# Tuning a nanobody against a MarR family regulator

The target is a MarR family transcriptional regulator from Phenylobacterium sp., a protein with a winged helix-turn-helix fold. The sequence used here may represent just one domain. The site combines the N-terminal tail, the helix and loop that follow it, and a second helix from much later in the chain.

Target sequence: MRARSSLLRALMEFHALHPGVTLHQVIAFLHVAEGEGQAVCDIAAATRFTQSTASRSLRANGPPDSDWAAMPALGLLEAYLAEWDGRSHQIFLSEKGRALCDVLDRIAGEARLLRPPGRRMSRAADAH

Starting nanobody: EVQLVESGGGLVQAGGSLRLSCVASGITLKHNFLAWYRQPPGNERDWVATIGVVGKNYADSVKGRFTVSRDNAKNTLYLQMNSLEPEDTATYYCWDLNNDIWGQGTLVTVSS

Co-folded model of the target and the binder:
């Protein structure tokens, strides 16, 4: 039995949502998780993505049945039109997005290394 | 001891349904990345379905017919198999990625 690293487990959670998930989509989601209510231009500035890449990456996290969302529509983010202009989208975590953040925080808190410090085969030598 | 034990396999006619169970002991499945695989007679083990804490995914051959789920209170992973076809005949295994352990398998035979 082999313990899996925190980073591998975190990435596999995204892969379980959709095997074609991209790094842009993951990064965009994580930036919203750190600061909900941002507009697309704010996310583009924070990620250093172009505005079109930020927009597509955010919409790819959108709800499957939403006019705003784009494929694969992971359902992790929601967009709300700003009341003052009815055109600007503010981006928030969905319930599913919050649940994923909780999982990722728990995984990260376990801090299991990519390269474990090594196993002492000499201590297990008499187990053979 | 950490174990995964599959059950629910058996003989079923084409078009029928079965629900497989995978019960864990020694670990809690609630936070784990889990999967179902199957091994048809004389063939290699093929991926069937994956369930993470938030997401699910399926092999194209079973989409719309099979549903993976978990019941955290019972520490159990399920595979609901509907509209079974003879090509679904295989030994079905559950897998826990977090601990890298496999069950011993449960045989499903789908007759024409």
């Amino acid at each position: 039995m082999r313990a899996r690293s925190s980073l591998l487990r975190a990435l596999m959670e995204f892969h379980a949502l959709h095997p074609g998930v991209t790094l842009h989509q993951v990064i965009a989601f994580l930036h919203v998780a750190e600061g909900e209510g941002q507009a697309v231009c704010d996310i583009a500035a924070a990620t250093r993505f172009t505005q079109s890449t930020a927009s597509r990456s955010l919409r790819a996290n959108g709800p499957p049945d939403s006019d705003w969302a784009a494929m694969p529509a992971l359902g992790l983010l929601e967009a709300y039109l700003a009341e003052w202009d009815g055109r600007s989208h503010q981006i928030f975590l969905s319930e599913k997005g919050r649940a994923l953040c909780d999982v990722l925080d728990r995984i990260a808190g376990e801090a299991r290394l990519l390269r474990p410090p090594g196993r002492r085969m000499s201590r297990a030598a008499d187990a053979h | 001891e950490v174990q995964l034990v599959e059950s629910g396999g058996g003989l079923v006619q084409a078009g029928g349904s079965l629900r497989l169970s995978c019960v864990a002991s020694g670990i809690t499945l609630k936070h784990n990345f889990l999967a179902w695989y199957r091994q048809p007679p004389g063939n290699e083990r093929d991926w069937v379905a994956t369930i993470g804490v938030v997401g699910k995914n399926y092999a194209d051959s079973v989409k719309g017919r099979f549903t993976v789920s978990r019941d955290n209170a019972k520490n159990t992973l399920y595979l609901q198999m509907n509209s079974l076809e003879p090509e679904d005949t295989a030994t079905y295994y559950c897998w826990d990625l977090n601990n890298d352990i496999w069950g011993q398998g449960t045989l499903v035979t789908v007759s024409s």

Residues are numbered sequentially along each chain, without an antibody numbering scheme. All structures and binding effects described here are computed predictions, and none has been measured.

In the starting model, the nanobody's CDR3 runs along the target's Met1, Arg2 and Arg4 and reaches Arg9 and Met12. CDR1 meets the target's Met12, Ala16 and Arg106, while CDR2 spans both helices, from Glu13 and Ala16 across to Leu100 and Val103.

Each trial makes one or two swaps in the parent sequence, the best nanobody so far, and is compared with it.

## Trial 1: Gly52→Leu and Leu97→Met

This pair scores far below the parent sequence. Gly52 in CDR2 only grazes the target's Glu13 and Ala16. Leu97 in CDR3 rests against the target's Arg4 and Met12, with a backbone hydrogen bond to Arg4. The variant has no reliable docked model, so neither swap can be singled out.

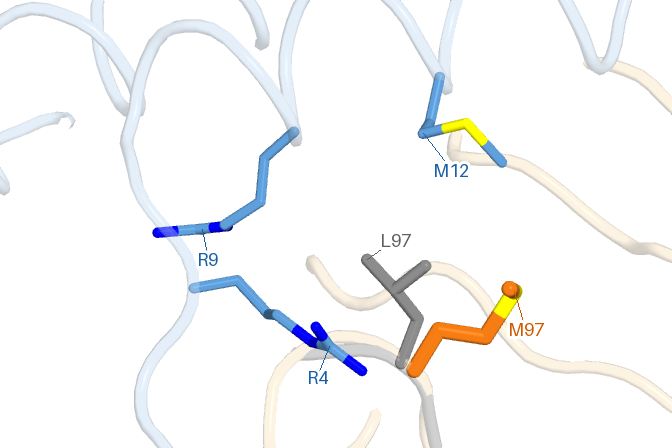
Leu97→Met, overlaid on the parent's pose near Arg4, Arg9 and Met12, with the old side chain gray, the new one orange and target residues blue. Each close-up shows one of several predicted models, with close polar atoms joined by dashes; only those that persist from model to model count as bonds in the text.

## Trial 2: Asp100→Tyr

Predicted affinity falls sharply. Asp100 in CDR3 forms salt bridges with the target's Arg2 and Arg4. Tyrosine both removes the negative charge and adds a rigid ring, and the variant cannot be placed with confidence. Either change in chemistry could matter.

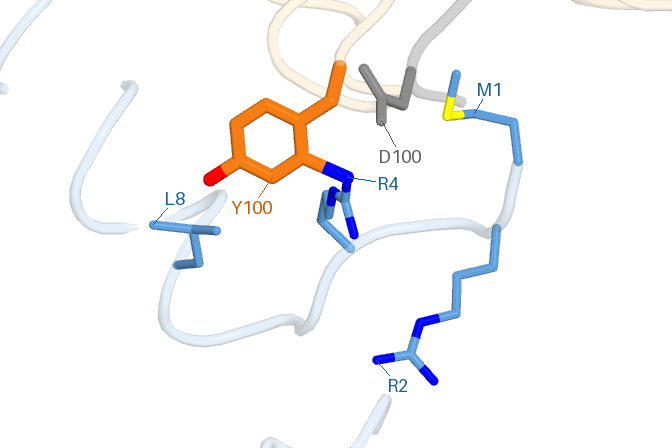
Asp100→Tyr beside the target's Met1, Arg2, Arg4 and Leu8.

## Trial 3: Asp100→Trp

Tryptophan is also far inferior by the score. It replaces the same salt-bridging side chain with a still larger ring, and no trustworthy complex emerges. Aromatic bulk may fit poorly beside this part of the target's tail.

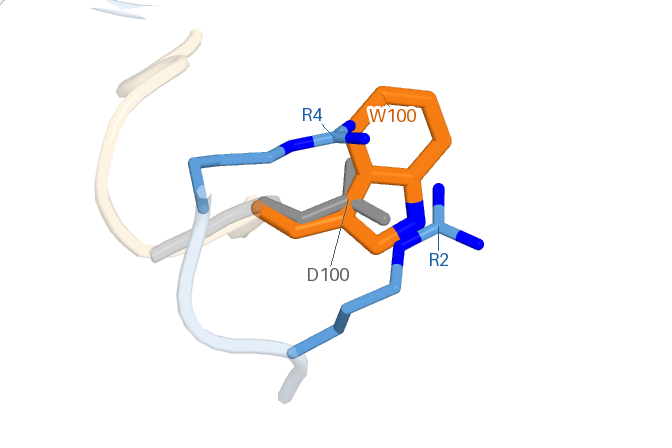
Asp100→Trp, overlaid on the parent's pose next to the target's Arg2 and Arg4.

## Trial 4: Asn57→Arg and Leu97→Asn

These swaps are expected to reduce affinity greatly. Asn57 in CDR2 lies against the target's Pro19, and arginine is much longer and charged. At 97, a polar amide replaces the hydrocarbon that meets the target's Met12. With the binding geometry uncertain, their effects cannot be separated.

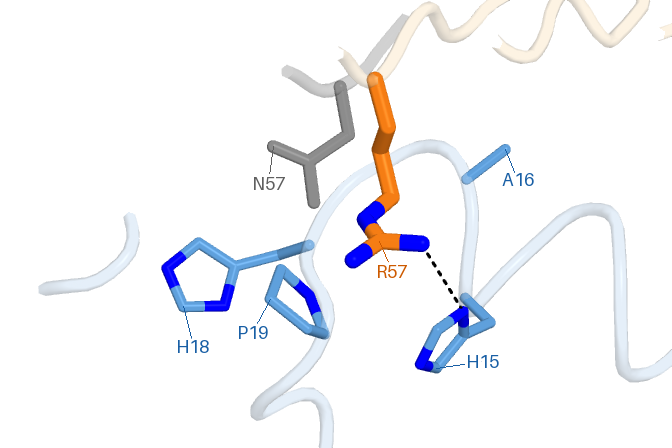
Asn57→Arg near the target's His15, Ala16, His18 and Pro19.

## Trial 5: Leu97→Val and Ile101→Phe

The variant scores well below the parent sequence. Valine shortens the side chain facing the target's Arg4 and Met12, while phenylalanine enlarges the CDR3 residue touching its Met1. Both swaps stay hydrophobic, so shape is a plausible problem, though there is no dependable pose to confirm it.

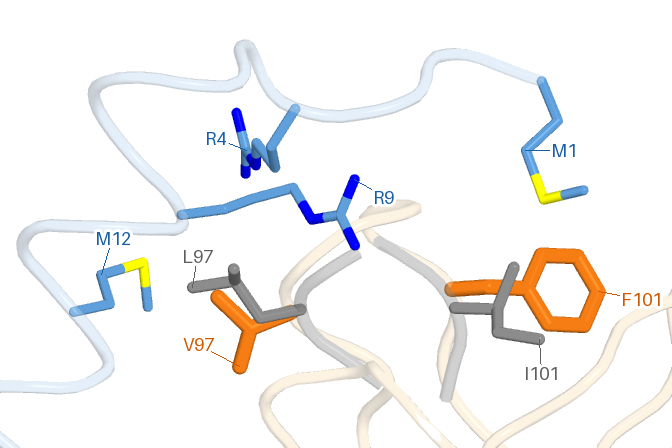
Leu97→Val and Ile101→Phe with the target's Met1, Arg4, Arg9 and Met12.

## Trial 6: Leu97→Pro and Asp100→Glu

Predicted affinity drops steeply. Glutamate keeps the charge that pairs with the target's Arg2 and Arg4 but holds it farther out. Proline restricts the backbone just where residue 97 hydrogen-bonds to Arg4. That could distort CDR3, but the docking is too uncertain to tell.

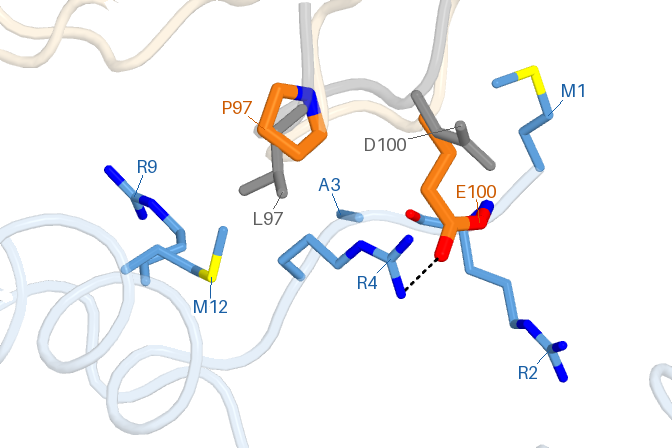
Leu97→Pro and Asp100→Glu along the target's Met1 to Arg4, with Arg9 and Met12.

## Trial 7: Gly52→Arg

This single swap scores far below the parent sequence. Gly52 sits close to the target's Glu13 and Ala16 while hardly contacting them. Arginine could in principle pair with the glutamate, yet no convincing pose results. There may simply be no room for a side chain here.

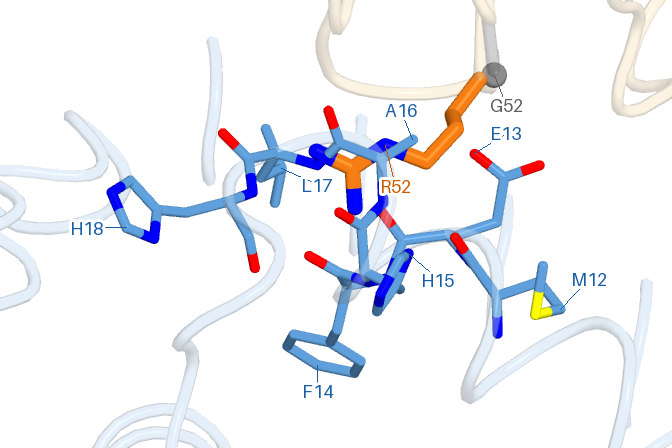
Arg in place of Gly52, overlaid on the parent's pose beside target residues Met12 to His18.

## Trial 8: Leu97→Phe and Asp100→Met

The score is essentially unchanged, and the parent sequence stays. Phe97 keeps leucine's contacts with the target's Arg4 and Met12 and also reaches Leu8. Met100 leans on Arg4 but forms no salt bridges. A gain may be offsetting a loss; either way, this design manages without a negative charge at 100.

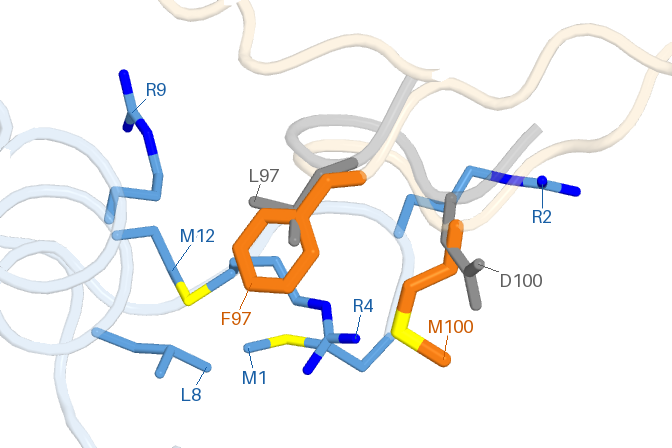
Leu97→Phe and Asp100→Met among the target's Arg2, Arg4, Leu8 and Met12.

## Trial 9: His31→Asp and Asn57→Phe

The pair is much inferior by the score. His31 in CDR1 lies against the target's Arg106 and hydrogen-bonds to it. Aspartate offers a complementary charge but gives up the ring, while phenylalanine puts bulk where Asn57 meets the target's Pro19. The modelled placement is unreliable, leaving the cause open.

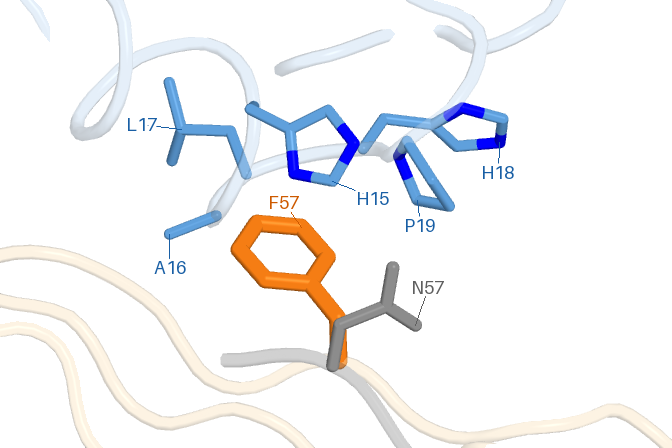
Asn57→Phe beside the target's His15 to Pro19.

## Trial 10: Phe33→Trp and Asp100→Ser

Predicted affinity falls, though less steeply than in the previous trial. Phe33 in CDR1 covers the target's Met12 and Ala16, where tryptophan would need more space. Serine cannot keep the salt bridges to the target's tail. No credible complex shows which matters more.

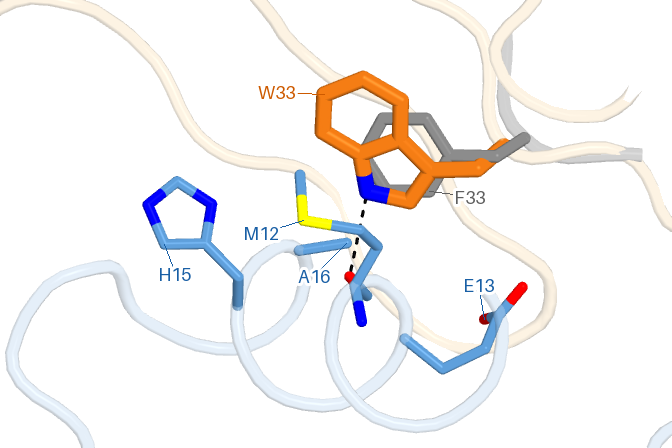
Phe33→Trp near the target's Met12, Glu13, His15 and Ala16.

## Trial 11: Val53→Asp and Gly55→Asp

A large reduction in affinity is expected from these CDR2 swaps. Val53 nestles against the target's Glu13 and Val103, with a backbone hydrogen bond to Glu13, and Gly55 skims its Ala16 and Leu17. Acids here would face a like charge and nonpolar surface. That mismatch is an inference, as the variant's pose is unresolved.

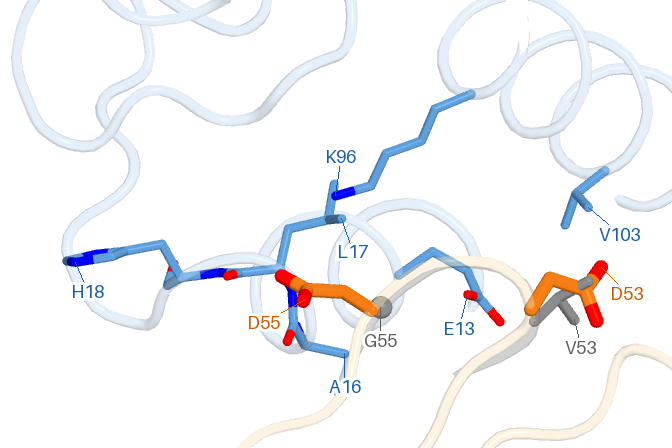
Val53→Asp and Gly55→Asp, overlaid on the parent's pose near the target's Glu13, Ala16, Leu17 and Val103.

## Trial 12: Phe33→Met and Val54→Leu

This variant scores above the parent sequence and replaces it. Met33 keeps contact with the target's Met12 and trades Ala16 for Glu13. In CDR2, Leu54 stays on the target's Ala99 and Leu100 but loses valine's contact with Lys96. The contacts offer no obvious reason for the gain. Flexible methionine and longer leucine may fit the helices better, and both carry forward.

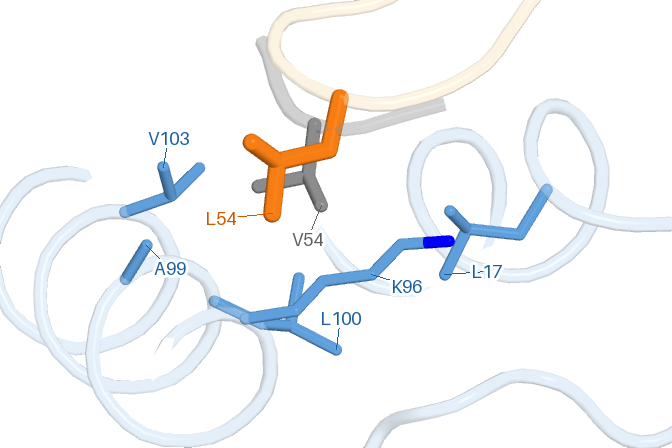
Val54→Leu with the target's Leu17, Lys96, Ala99, Leu100 and Val103.

## Trial 13: Val53→Asp and Asp100→Ser

Against the new parent sequence, predicted affinity falls a long way. Aspartate again replaces the valine beside the target's Glu13 and Val103, and serine removes a salt bridge that now involves only Arg4. No firm pose emerges, and neither swap is tested alone.

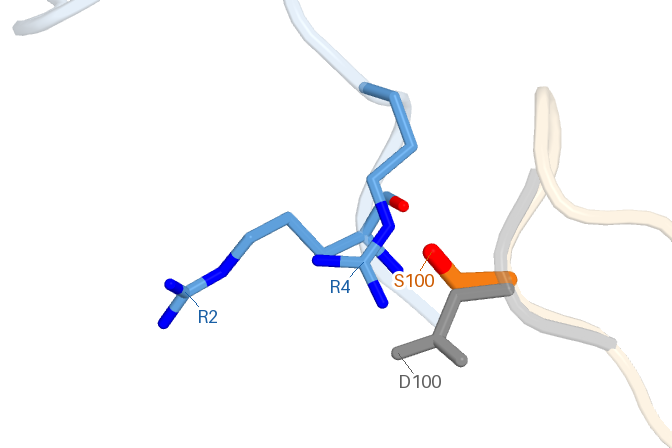
Asp100→Ser, overlaid on the parent's pose by the target's Arg2 and Arg4.

## Trial 14: Val53→Asp and Leu54→Phe

The combination scores far below the parent sequence and cannot be docked convincingly. Phenylalanine may be too broad for leucine's place on the target's Ala99 and Leu100. However, Asp53 has now fared badly with three different partners, which suggests that an acid is unwelcome next to the target's Glu13.

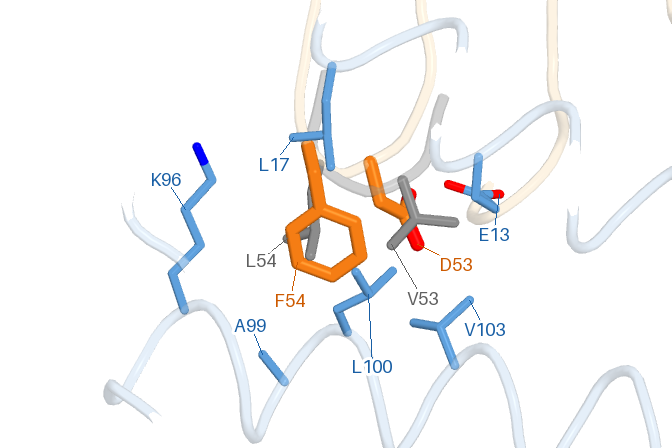
Val53→Asp and Leu54→Phe near the target's Glu13, Ala99, Leu100 and Val103.

## Trial 15: Leu97→Tyr

Tyrosine is superior by the score and joins the parent sequence. In the model carrying Met33 and Leu54, Leu97 contributes only its backbone hydrogen bond to the target's Arg4. Tyr97 keeps that bond and lies against Arg4, Leu8 and Met12. A flat ring plausibly suits this patch of hydrophobic side chains and arginine, and here the gain belongs to a single swap.

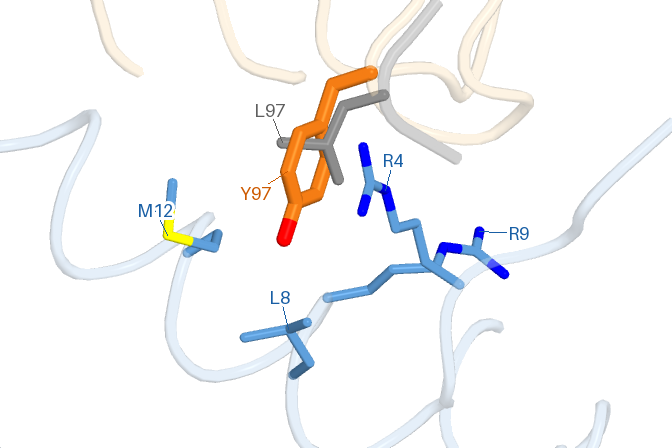
Leu97→Tyr among the target's Arg4, Leu8, Arg9 and Met12.

## Trial 16: Gly52→Thr and Tyr97→Trp

This pair is expected to reduce affinity markedly. Trp97 retains tyrosine's contacts and adds the target's Arg9, while the nanobody's Met33 gains Ala16. Thr52, like glycine, only brushes the target's Glu13 and Ala16.

The losses are in CDR2: Val53 gives up its hydrogen bond and packing with the target's Glu13, and Lys56 loses its backbone bond to Ala16. Threonine may be nudging the loop away, consistent with the other swaps at 52, although tryptophan could contribute.

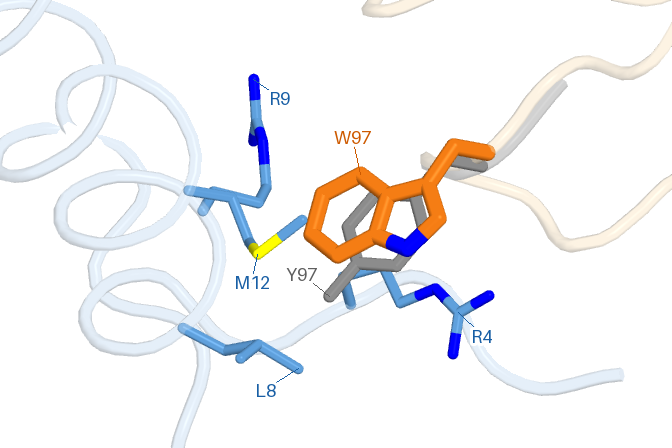
Tyr97→Trp with the target's Arg4, Leu8, Arg9 and Met12.

## Trial 17: Tyr97→Phe and Asp100→Arg

Predicted affinity holds about level, so the parent sequence is retained. Phe97 reproduces tyrosine's contacts, suggesting that the ring matters more than the hydroxyl. Arg100 loses the salt bridge to the target's Arg4 and brings like charges together, but it rests on Met1 and Arg4 and hydrogen-bonds to the backbone of Arg2. These contacts may compensate, even as the nanobody's Ile101 leaves Met1.

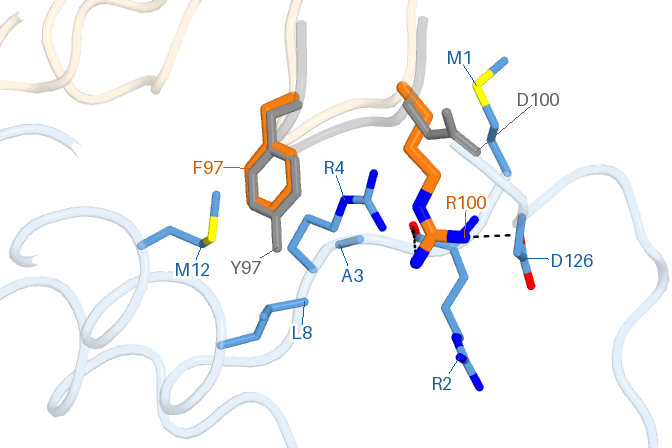
Tyr97→Phe and Asp100→Arg near the target's Met1, Arg2, Arg4, Leu8 and Met12.

## Trial 18: Asn57→Gln and Asn98→Asp

These swaps are expected to enhance affinity, and both are kept. In the parent sequence, Asn57 hydrogen-bonds to the backbone of the target's His15 and Ala16. The longer Gln57 bonds to Ala16 and Leu17 instead and rests against Ala16 and Pro19.

In CDR3, Asp98 preserves asparagine's backbone bond to the target's Arg4 and its packing against Arg9, then adds a salt bridge to Arg9. The nanobody's His31 and Met33 also pick up Arg9, while Tyr97 loses Leu8. Either swap could account for the gain.

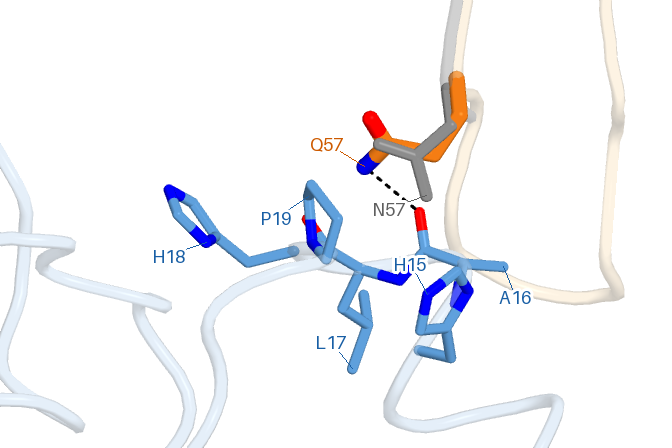
Asn57→Gln beside the target's His15, Ala16, Leu17 and Pro19.

## The resulting nanobody

The best design overall comes from trial 18 and carries Phe33→Met, Val54→Leu, Asn57→Gln, Leu97→Tyr and Asn98→Asp. It scores far above the starting nanobody, and its interface is predicted with confidence.

Final sequence: EVQLVESGGGLVQAGGSLRLSCVASGITLKHNMLAWYRQPPGNERDWVATIGVLGKQYADSVKGRFTVSRDNAKNTLYLQMNSLEPEDTATYYCWDYDNDIWGQGTLVTVSS

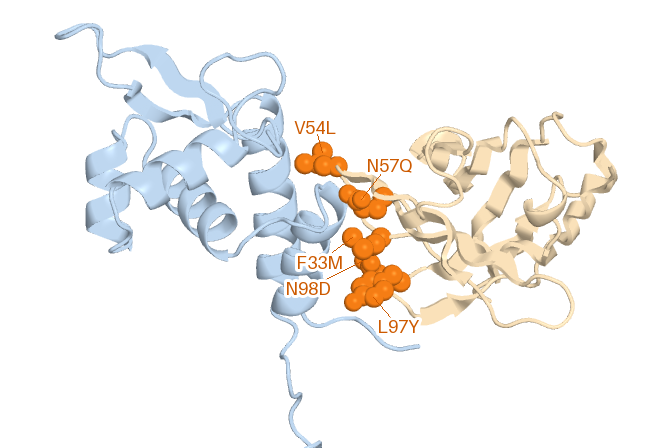
The whole final complex, with the target pale blue, the nanobody pale orange and side chains that differ from the start shown as orange spheres.

## What this target wants from a binder

In CDR3, the predictions favor tyrosine at 97, against the target's Arg4, Arg9 and Met12, with phenylalanine a plausible alternative. They also favor an acid at 98 facing Arg9, tested only together with Gln57. Both CDR3 positions hold Arg4 through their backbones, while Asn99 and Ile101 cover the target's Met1.

Across the helices, the preferred set is His31 at the target's Arg106, flexible Met33 on Met12, and hydrophobic Val53 and Leu54 toward Val103 and Leu100. CDR2 also reads the target's backbone around Ala16, through the main chain of Lys56 and the amide of Gln57.

The predictions argue against any side chain at 52, an acid at 53, and tyrosine or tryptophan at 100. Charge at 100 seems negotiable, since methionine and arginine are tolerated alongside Phe97. Above all, the models favor adding side-chain contacts while preserving the backbone hydrogen bonds of CDR2 and CDR3.